# Shaping a minibinder around an isoleucine loop

An isoleucine sits at the start of a short, greasy loop between two helices in a response regulator transcription factor from Adlercreutzia. That loop and its flanking helices formed the site for an 83-residue helical minibinder. All structures here were modeled, and every verdict on binding is a prediction drawn from those models, with nothing measured.

The target sequence, which may be one domain of the protein: MAAVAVIAIVTLLVLNKREIDERWGLAFLGKRATEEDERSRLAHRCAEVATRGRLTPREGEVLELLAEGKSLSGVASELIIAEGTAKAHTRHIYEKLGINTRQELLDLLMAES

The starting binder: SEEEKYEELLEKIKEKLPEVAKQAKNSNPEKLEKMSDEEKKESVKQDAKDYFEYELGDEYSDELIDKIVDEVVDEAIKEVFSQ

In silico complex, binder last:
Amino acid sequence: MAAVAVIAIVTLLVLNKREIDERWGLAFLGKRATEEDERSRLAHRCAEVATRGRLTPREGEVLELLAEGKSLSGVASELIIAEGTAKAHTRHIYEKLGINTRQELLDLLMAES
Amino acid sequence: SEEEKYEELLEKIKEKLPEVAKQAKNSNPEKLEKMSDEEKKESVKQDAKDYFEYELGDEYSDELIDKIVDEVVDEAIKEVFSQ
Repeated sequence: MAAVAVIAIVTLLVLNKREIDERWGLAFLGKRATEEDERSRLAHRCAEVATRGRLTPREGEVLELLAEGKSLSGVASELIIAEGTAKAHTRHIYEKLGINTRQELLDLLMAES
Repeated sequence: SEEEKYEELLEKIKEKLPEVAKQAKNSNPEKLEKMSDEEKKESVKQDAKDYFEYELGDEYSDELIDKIVDEVVDEAIKEVFSQ
């Protein structure tokens, strides 16, 4: 394999990657923009709910993860805490917000302020 | 007495804190092992304070709980992460 062939192969791989990135980038930007808009609205709503409920900063982090659909074990893994602690945070959040279930939390987050 | 209350709480936290730290380690062991010693300490410390304030906050002040956690967290980390 001559050095010219290696350069040609690397050049083709780079060109293909750029073209793939551009095509996937356009599709990705459309999907990402929509998902970012929804995530931004959810994050803003979580901040409103956290402020009204007087949630601690840690409870606000847990609230966001719950709003994203994380299970208790997923919350614990993301924050690197004991699952028992994640459960306690979740119960305390529910108490401060006056709700009892995850569905009530989701309903609260989807409701207009 | 105040000393009895302190010793009672100290015993409860020393017994349970390594279990809390072990659960946190097991929740994401790869990420936790990449953390610096100070990051591990602060994470375990805050996790333990939250846990014990929820579990024992009716019997003991949060201030006393936090003080004792600060005093014993280094031993718990050494016990859990030296294994």

The target's loop consisted of Ile80, Ile81 and Ala82, with Ser77 just before it and a helix carrying Thr85, Ala88, His89, Arg91 and His92 after it. The binder's first two helices approached the loop, while its third lay along that following helix. A script chose the edits, and each variant was built on and compared with the best design so far, called the working design.

## Around the target's loop

Introducing leucine in place of the binder's Lys31 brought a large decline in predicted binding. In helix 2, the lysine had rested against the target's Ile80, and without it the model could not place the binder reliably. Leucine might seem a natural partner for isoleucine, but the position may have needed lysine's reach or its charged tip. The starting design stayed.

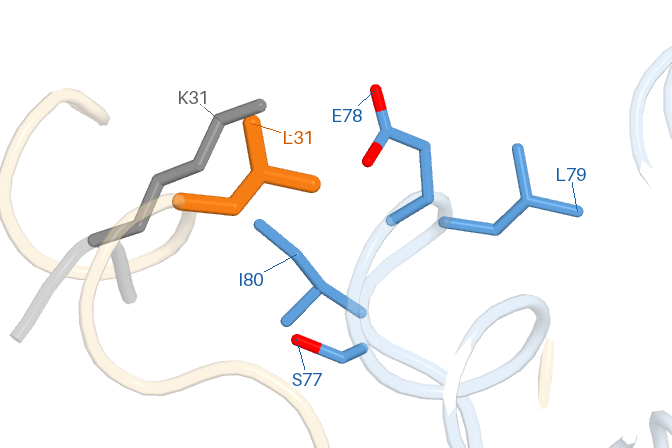
Leucine in place of Lys31, overlaid on the earlier pose near target Ser77, Glu78, Leu79 and Ile80, with the old side chain gray, the new one orange and the target's residues blue. The close-ups each come from a single predicted structure, whose polar contacts are dashed; only those that persist from model to model count as bonds in the text.

Valine in place of Ser43, in the binder's helix 3, favored binding in the prediction. The serine had only grazed the target's Leu79 and Ile80, whereas valine packed against Ile80. Trading a hydroxyl for a small hydrocarbon branch plausibly suited this oily surface. The variant became the working design.

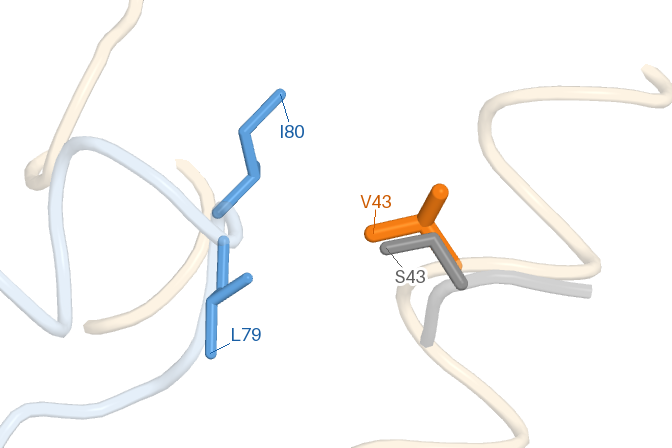
Valine in place of Ser43, with target Leu79 and Ile80.

For leucine in place of Val20, the predicted result was a neutral change. Both side chains reached from helix 1 to make only glancing contact with the target's Ala82, so the extra carbon appeared to add little. Valine was retained.

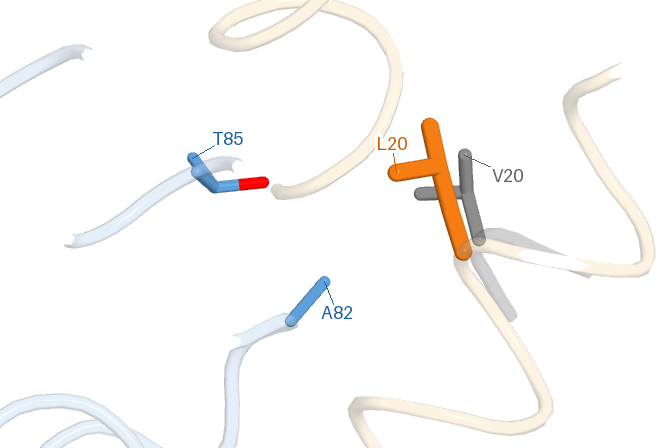
Leucine in place of Val20, with target Ala82 and Thr85.

## Along the target's helix and the loop beside it

With glutamine in place of Lys31 and arginine in place of Tyr54 came a steep decline in predicted binding. The lysine had touched the target's Ile80. The tyrosine, in helix 3, had lain against target Ala88, His89 and His92 and hydrogen-bonded to Glu59 and His89. No dependable pose emerged for the variant, and it was dropped. Since replacing Lys31 alone had already been costly, the arginine's share was unclear.

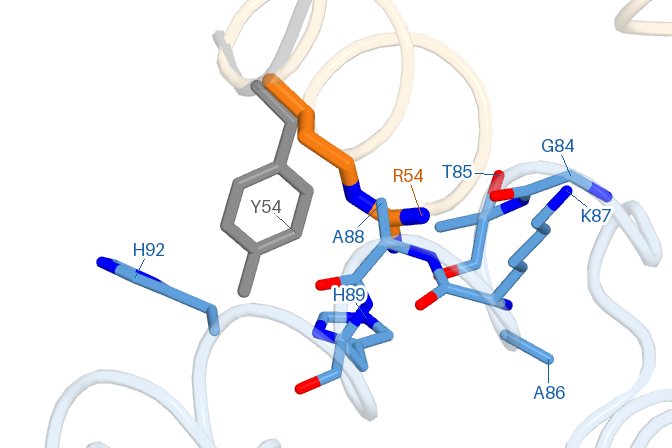
Arginine in place of Tyr54, overlaid on the earlier pose near target Thr85, Ala88, His89 and His92.

Glutamate in place of Gln23 and methionine in place of Ala24, both in helix 1, favored modeled binding. Glutamate kept the contact with target Ala82 and added hydrogen bonds to the backbone of Glu83 and Gly84. These lie at the start of a helix, where exposed backbone NH groups often welcome a negative charge. Methionine extended alanine's contact with target Ile81 to Ala82 as well.

Elsewhere, the binder's Glu55 gained a salt bridge with target Arg91 and its Tyr51 reached Thr85, although Val43 slipped off Ile80. Both edits were carried forward, with no way to divide the credit.

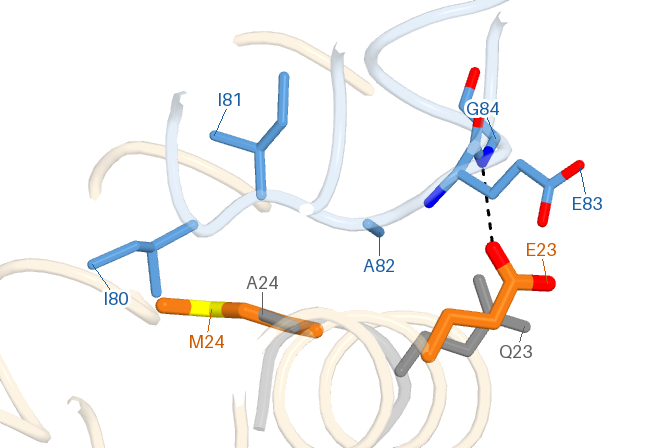
Glutamate in place of Gln23 and methionine in place of Ala24, with target Ile80 through Gly84.

Tryptophan in place of Tyr51, together with aspartate in place of Glu55, amounted to a predicted setback. The larger ring kept tyrosine's contacts with target Gly84 and Thr85 and also reached Ala88. Aspartate, one carbon shorter than glutamate, lost the salt bridge to target Arg91. That loss may have outweighed the added packing, though the tryptophan could also have been at fault. Neither helix 3 edit was kept.

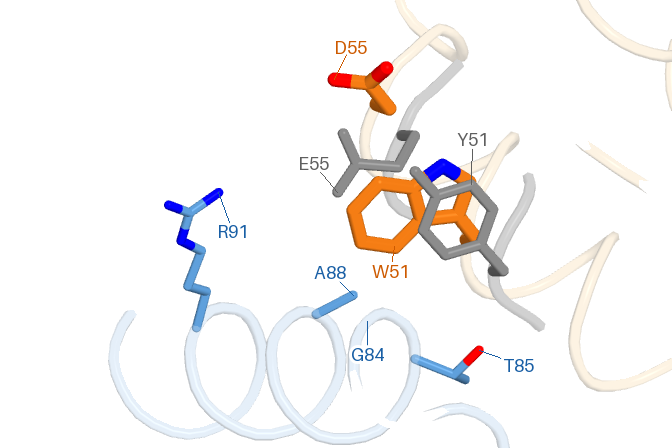
Tryptophan in place of Tyr51 and aspartate in place of Glu55, with target Gly84, Thr85, Ala88 and Arg91.

Putting phenylalanine in place of Met24 and asparagine in place of Tyr54 produced a large decline in computed binding. Phenylalanine touched the whole target loop, adding Ile80. Asparagine hydrogen-bonded to target His89 and His92, but gave up tyrosine's packing on His92 and its bond to Glu59. Nearby contacts also shuffled, and the binder's Glu23 lost its bond to the target's Glu83 backbone. A missing ring at one position or a bulky ring at the other could have been responsible, and the pair was discarded.

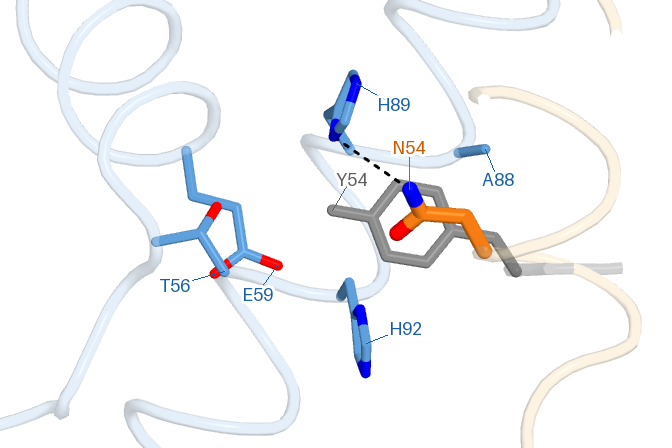
Asparagine in place of Tyr54, with target Glu59, Ala88, His89 and His92.

Alanine in place of Val20 and leucine in place of Met35 strongly disfavored binding in the model. Alanine still brushed target Ala82 but lost valine's faint touch on Thr85. Position 35, in a binder loop, skimmed target Ile80 with either side chain, and the binder's Val43 even regained its contact there. These small changes did not explain so large a drop. The working design stood.

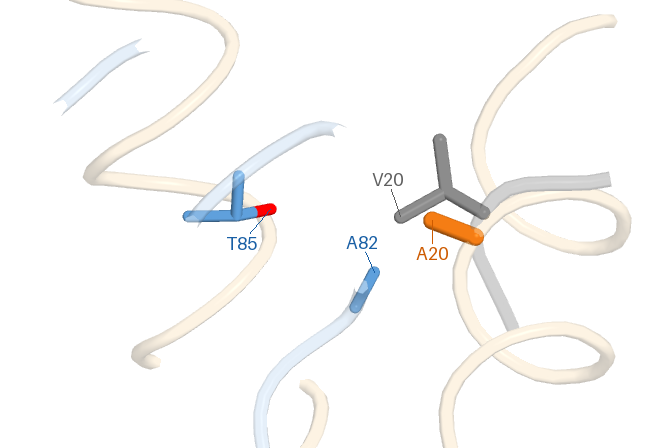
Alanine in place of Val20, with target Ala82 and Thr85.

The forecast for aspartate in place of Leu32 and arginine in place of Glu55 was a major setback. Leu32, in helix 2, had packed against target Ile80, and Glu55 had paired with target Arg91. The variant found no convincing pose and was set aside. Either edit could have done the harm, since one put a charge against a greasy side chain and the other set two positive charges face to face.

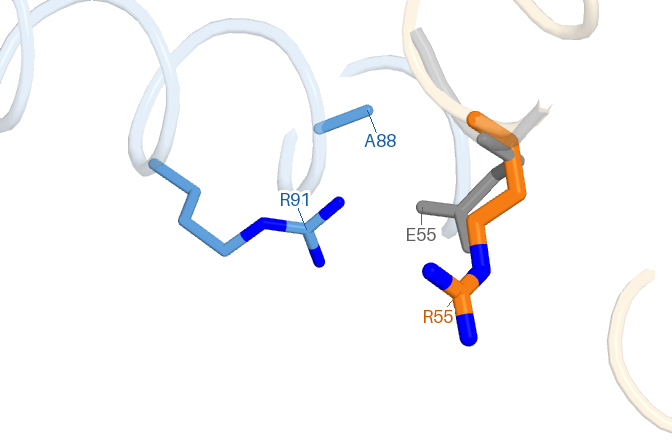
Arginine in place of Glu55, overlaid on the earlier pose near target Ala88 and Arg91.

## The binder's linking loops and the helices around them

Introducing serine in place of Asn28 and leucine in place of Lys40 gave an improvement in predicted binding. In the loop after helix 1, serine did what asparagine had done, hydrogen-bonding to the target's Ser77 backbone and touching Ile80. Position 40, in helix 3, made no lasting target contact before or after. The new feature was a hydrogen bond from the binder's Lys31 to the Ser77 backbone, suggesting an indirect benefit from one or both edits. This became the working design.

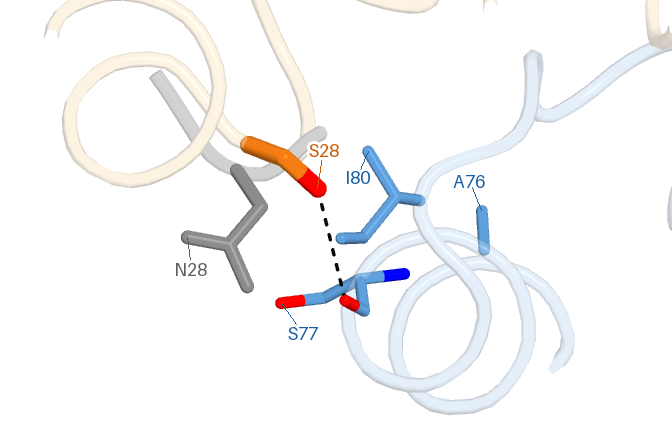
Serine in place of Asn28, with target Ala76, Ser77 and Ile80.

Lysine in place of Glu11 and leucine in place of Val20, both in helix 1, were predicted to favor binding. Position 11 stayed clear of the target. Leucine now packed against target Ala82, which valine had only skimmed, and the binder's Asp47 also settled against Ala82, while its Ser28 lost the bond to Ser77. The same leucine had been neutral earlier, so the gain may have depended on the intervening edits or on the new lysine. Both were carried forward.

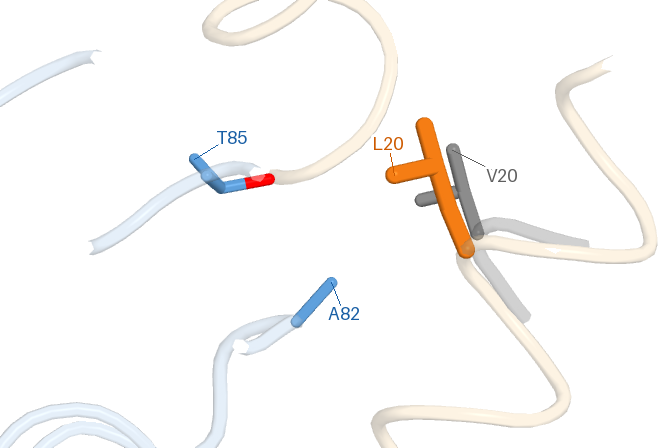
Leucine in place of Val20, with target Ala82 and Thr85.

Phenylalanine in place of Leu56 came out as a neutral change in the prediction. Although it followed Tyr54 and Glu55 in the binder's helix 3, this position held no steady contact with the target in either form. The ring apparently had nothing to engage, and leucine stayed.

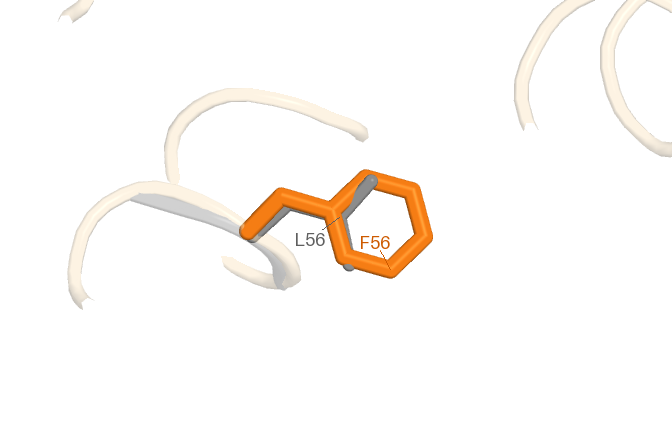
Phenylalanine in place of the binder's Leu56.

With phenylalanine in place of Lys31 and aspartate in place of Met35, predicted binding fell sharply. Both original residues had packed against target Ile80, and the lysine had also bonded to the Ser77 backbone. Neither replacement kept a steady contact. The binder's Leu32 came off Ile80 too, and its Asp50 left His89. The cluster around Ile80 seemed to have come apart, though the blame could not be pinned on one edit. The variant was dropped.

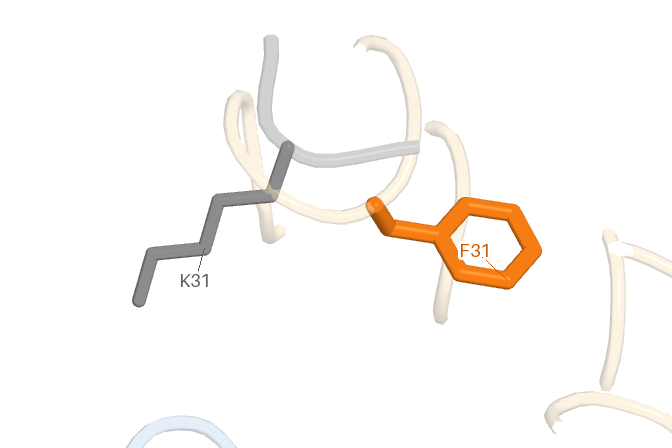
Phenylalanine in place of Lys31, with the old binder overlaid on the new pose.

Phenylalanine in place of Leu20 strongly disfavored modeled binding. It packed against target Ala82 just as leucine had, so the contacts alone offered no explanation. One possibility is that the rigid ring was too bulky for the space between helix 1 and the target. Leucine remained.

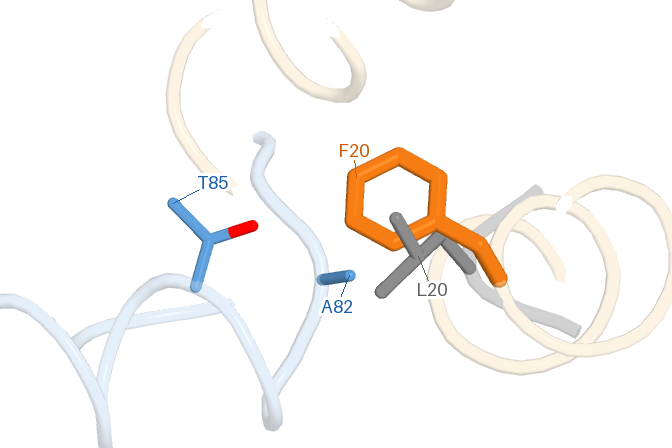
Phenylalanine in place of Leu20, with target Ala82 and Thr85.

## Across the binder's helices 1, 2 and 4

For lysine in place of Glu33 and glutamate in place of Asp62, the computed result was a neutral change. Neither position, in helix 2 and helix 4 respectively, engaged the target before or after. That probably explains why even a charge reversal mattered so little. The edits were not kept.

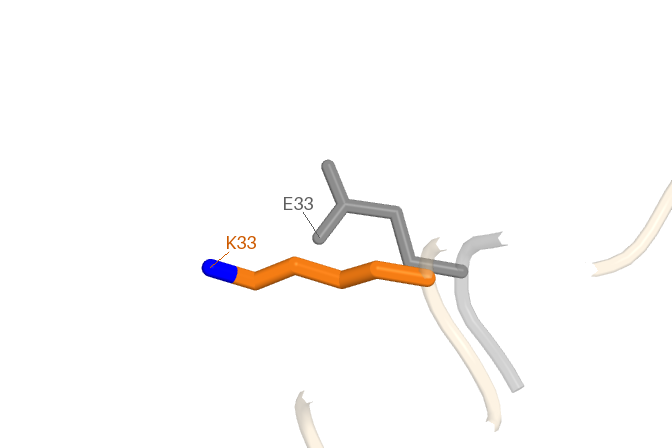
Lysine in place of the binder's Glu33.

Introducing lysine in place of Glu71 and valine in place of the binder's Ala76 brought no real shift in predicted binding. Both lay in helix 4, without lasting target contacts in either version. The binder's Ser28 recovered its hydrogen bond to the target's Ser77 backbone, with no evident benefit, and the working design was unchanged.

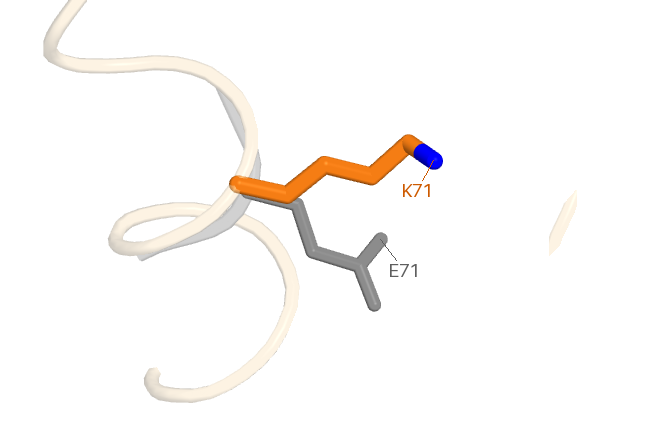
Lysine in place of the binder's Glu71.

Proline in place of Leu32 heavily disfavored binding in the prediction. The contact with target Ile80 disappeared, and new packing between the binder's Tyr54 and target Glu59 did not compensate. Proline is shorter than leucine and lacks the backbone NH that helices use, so it may have both uncovered Ile80 and distorted helix 2. It was not adopted.

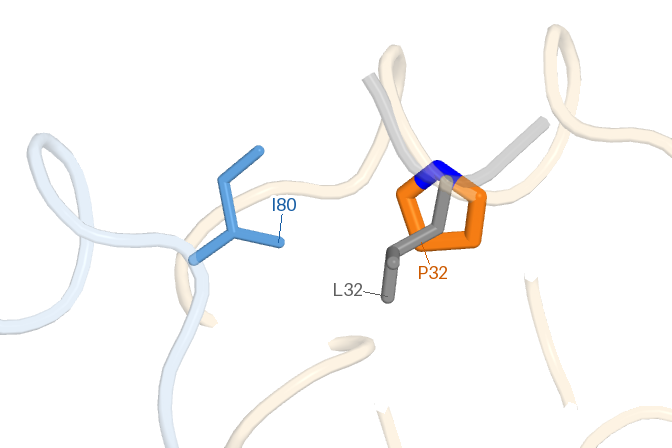
Proline in place of Leu32, with target Ile80.

Tyrosine in place of Leu20 and glutamine in place of Glu23 added up to a severe predicted setback. Both original residues had packed against target Ala82, and the glutamate had bonded to the Glu83 and Gly84 backbone. The model could not settle on a pose, and the variant was dropped. Glutamine had been tolerated in the starting design, while phenylalanine at position 20 had fared badly alone, so the tyrosine was the likelier cause, though it was not isolated.

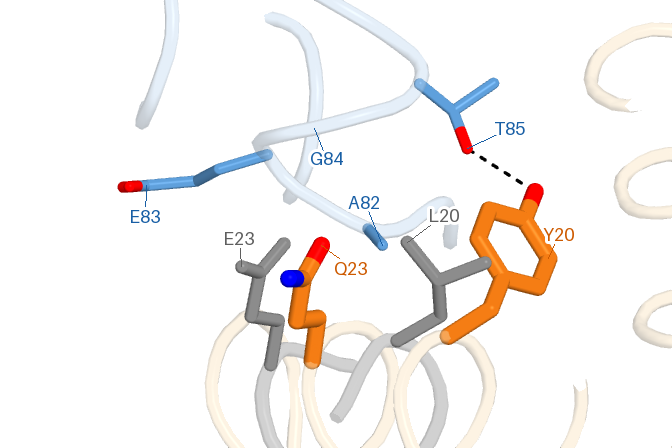
Tyrosine in place of Leu20 and glutamine in place of Glu23, with target Ala82 through Thr85.

## The whole interface

The best design was the one that arose from adding Lys11 and Leu20, and it also carried Glu23, Met24, Ser28, Leu40 and Val43. Its predicted binding was far better than the start's, and its interface was modeled with confidence.

The final binder: SEEEKYEELLKKIKEKLPELAKEMKNSSPEKLEKMSDEELKEVVKQDAKDYFEYELGDEYSDELIDKIVDEVVDEAIKEVFSQ

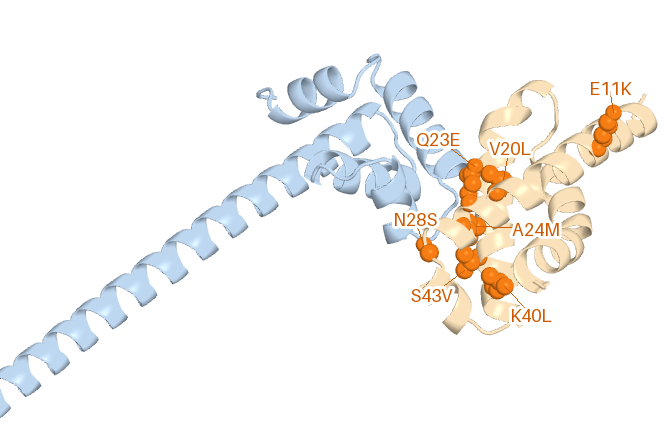
The final complex, with the target pale blue, the binder pale orange and the side chains that differ from the start as orange spheres.

The predictions favored a binder that wraps the target's loop in flexible, mostly nonaromatic side chains. The binder's Lys31, Leu32 and Met35 covered target Ile80, with the lysine also bonding to the Ser77 backbone. Its Met24 covered Ile81 and Ala82, Leu20 met Ala82, and Glu23 offered a carboxylate to the backbone of Glu83 and Gly84.

Along the target's helix, the favored design combined rings and acids. The binder's Asp47, never varied, hydrogen-bonded to Thr85 and the Ala82 backbone, and its Asp50 rested on His89. Its Tyr51 lay over Gly84 and Thr85, while Tyr54 packed against Ala88 and His92 and bonded to Glu95 and the His92 backbone. Its Glu55 supplied an acid long enough to reach Arg91.

The predictions argued most directly against an aromatic ring at binder position 20, leucine at 31 and proline at 32. Paired edits also cautioned against acids at 32 or 35, removing the ring at 54, and shortening or reversing the charge-bearing side chain at 55. The edits tried at 33, 56, 62, 71 and 76, all off the interface, made little predicted difference.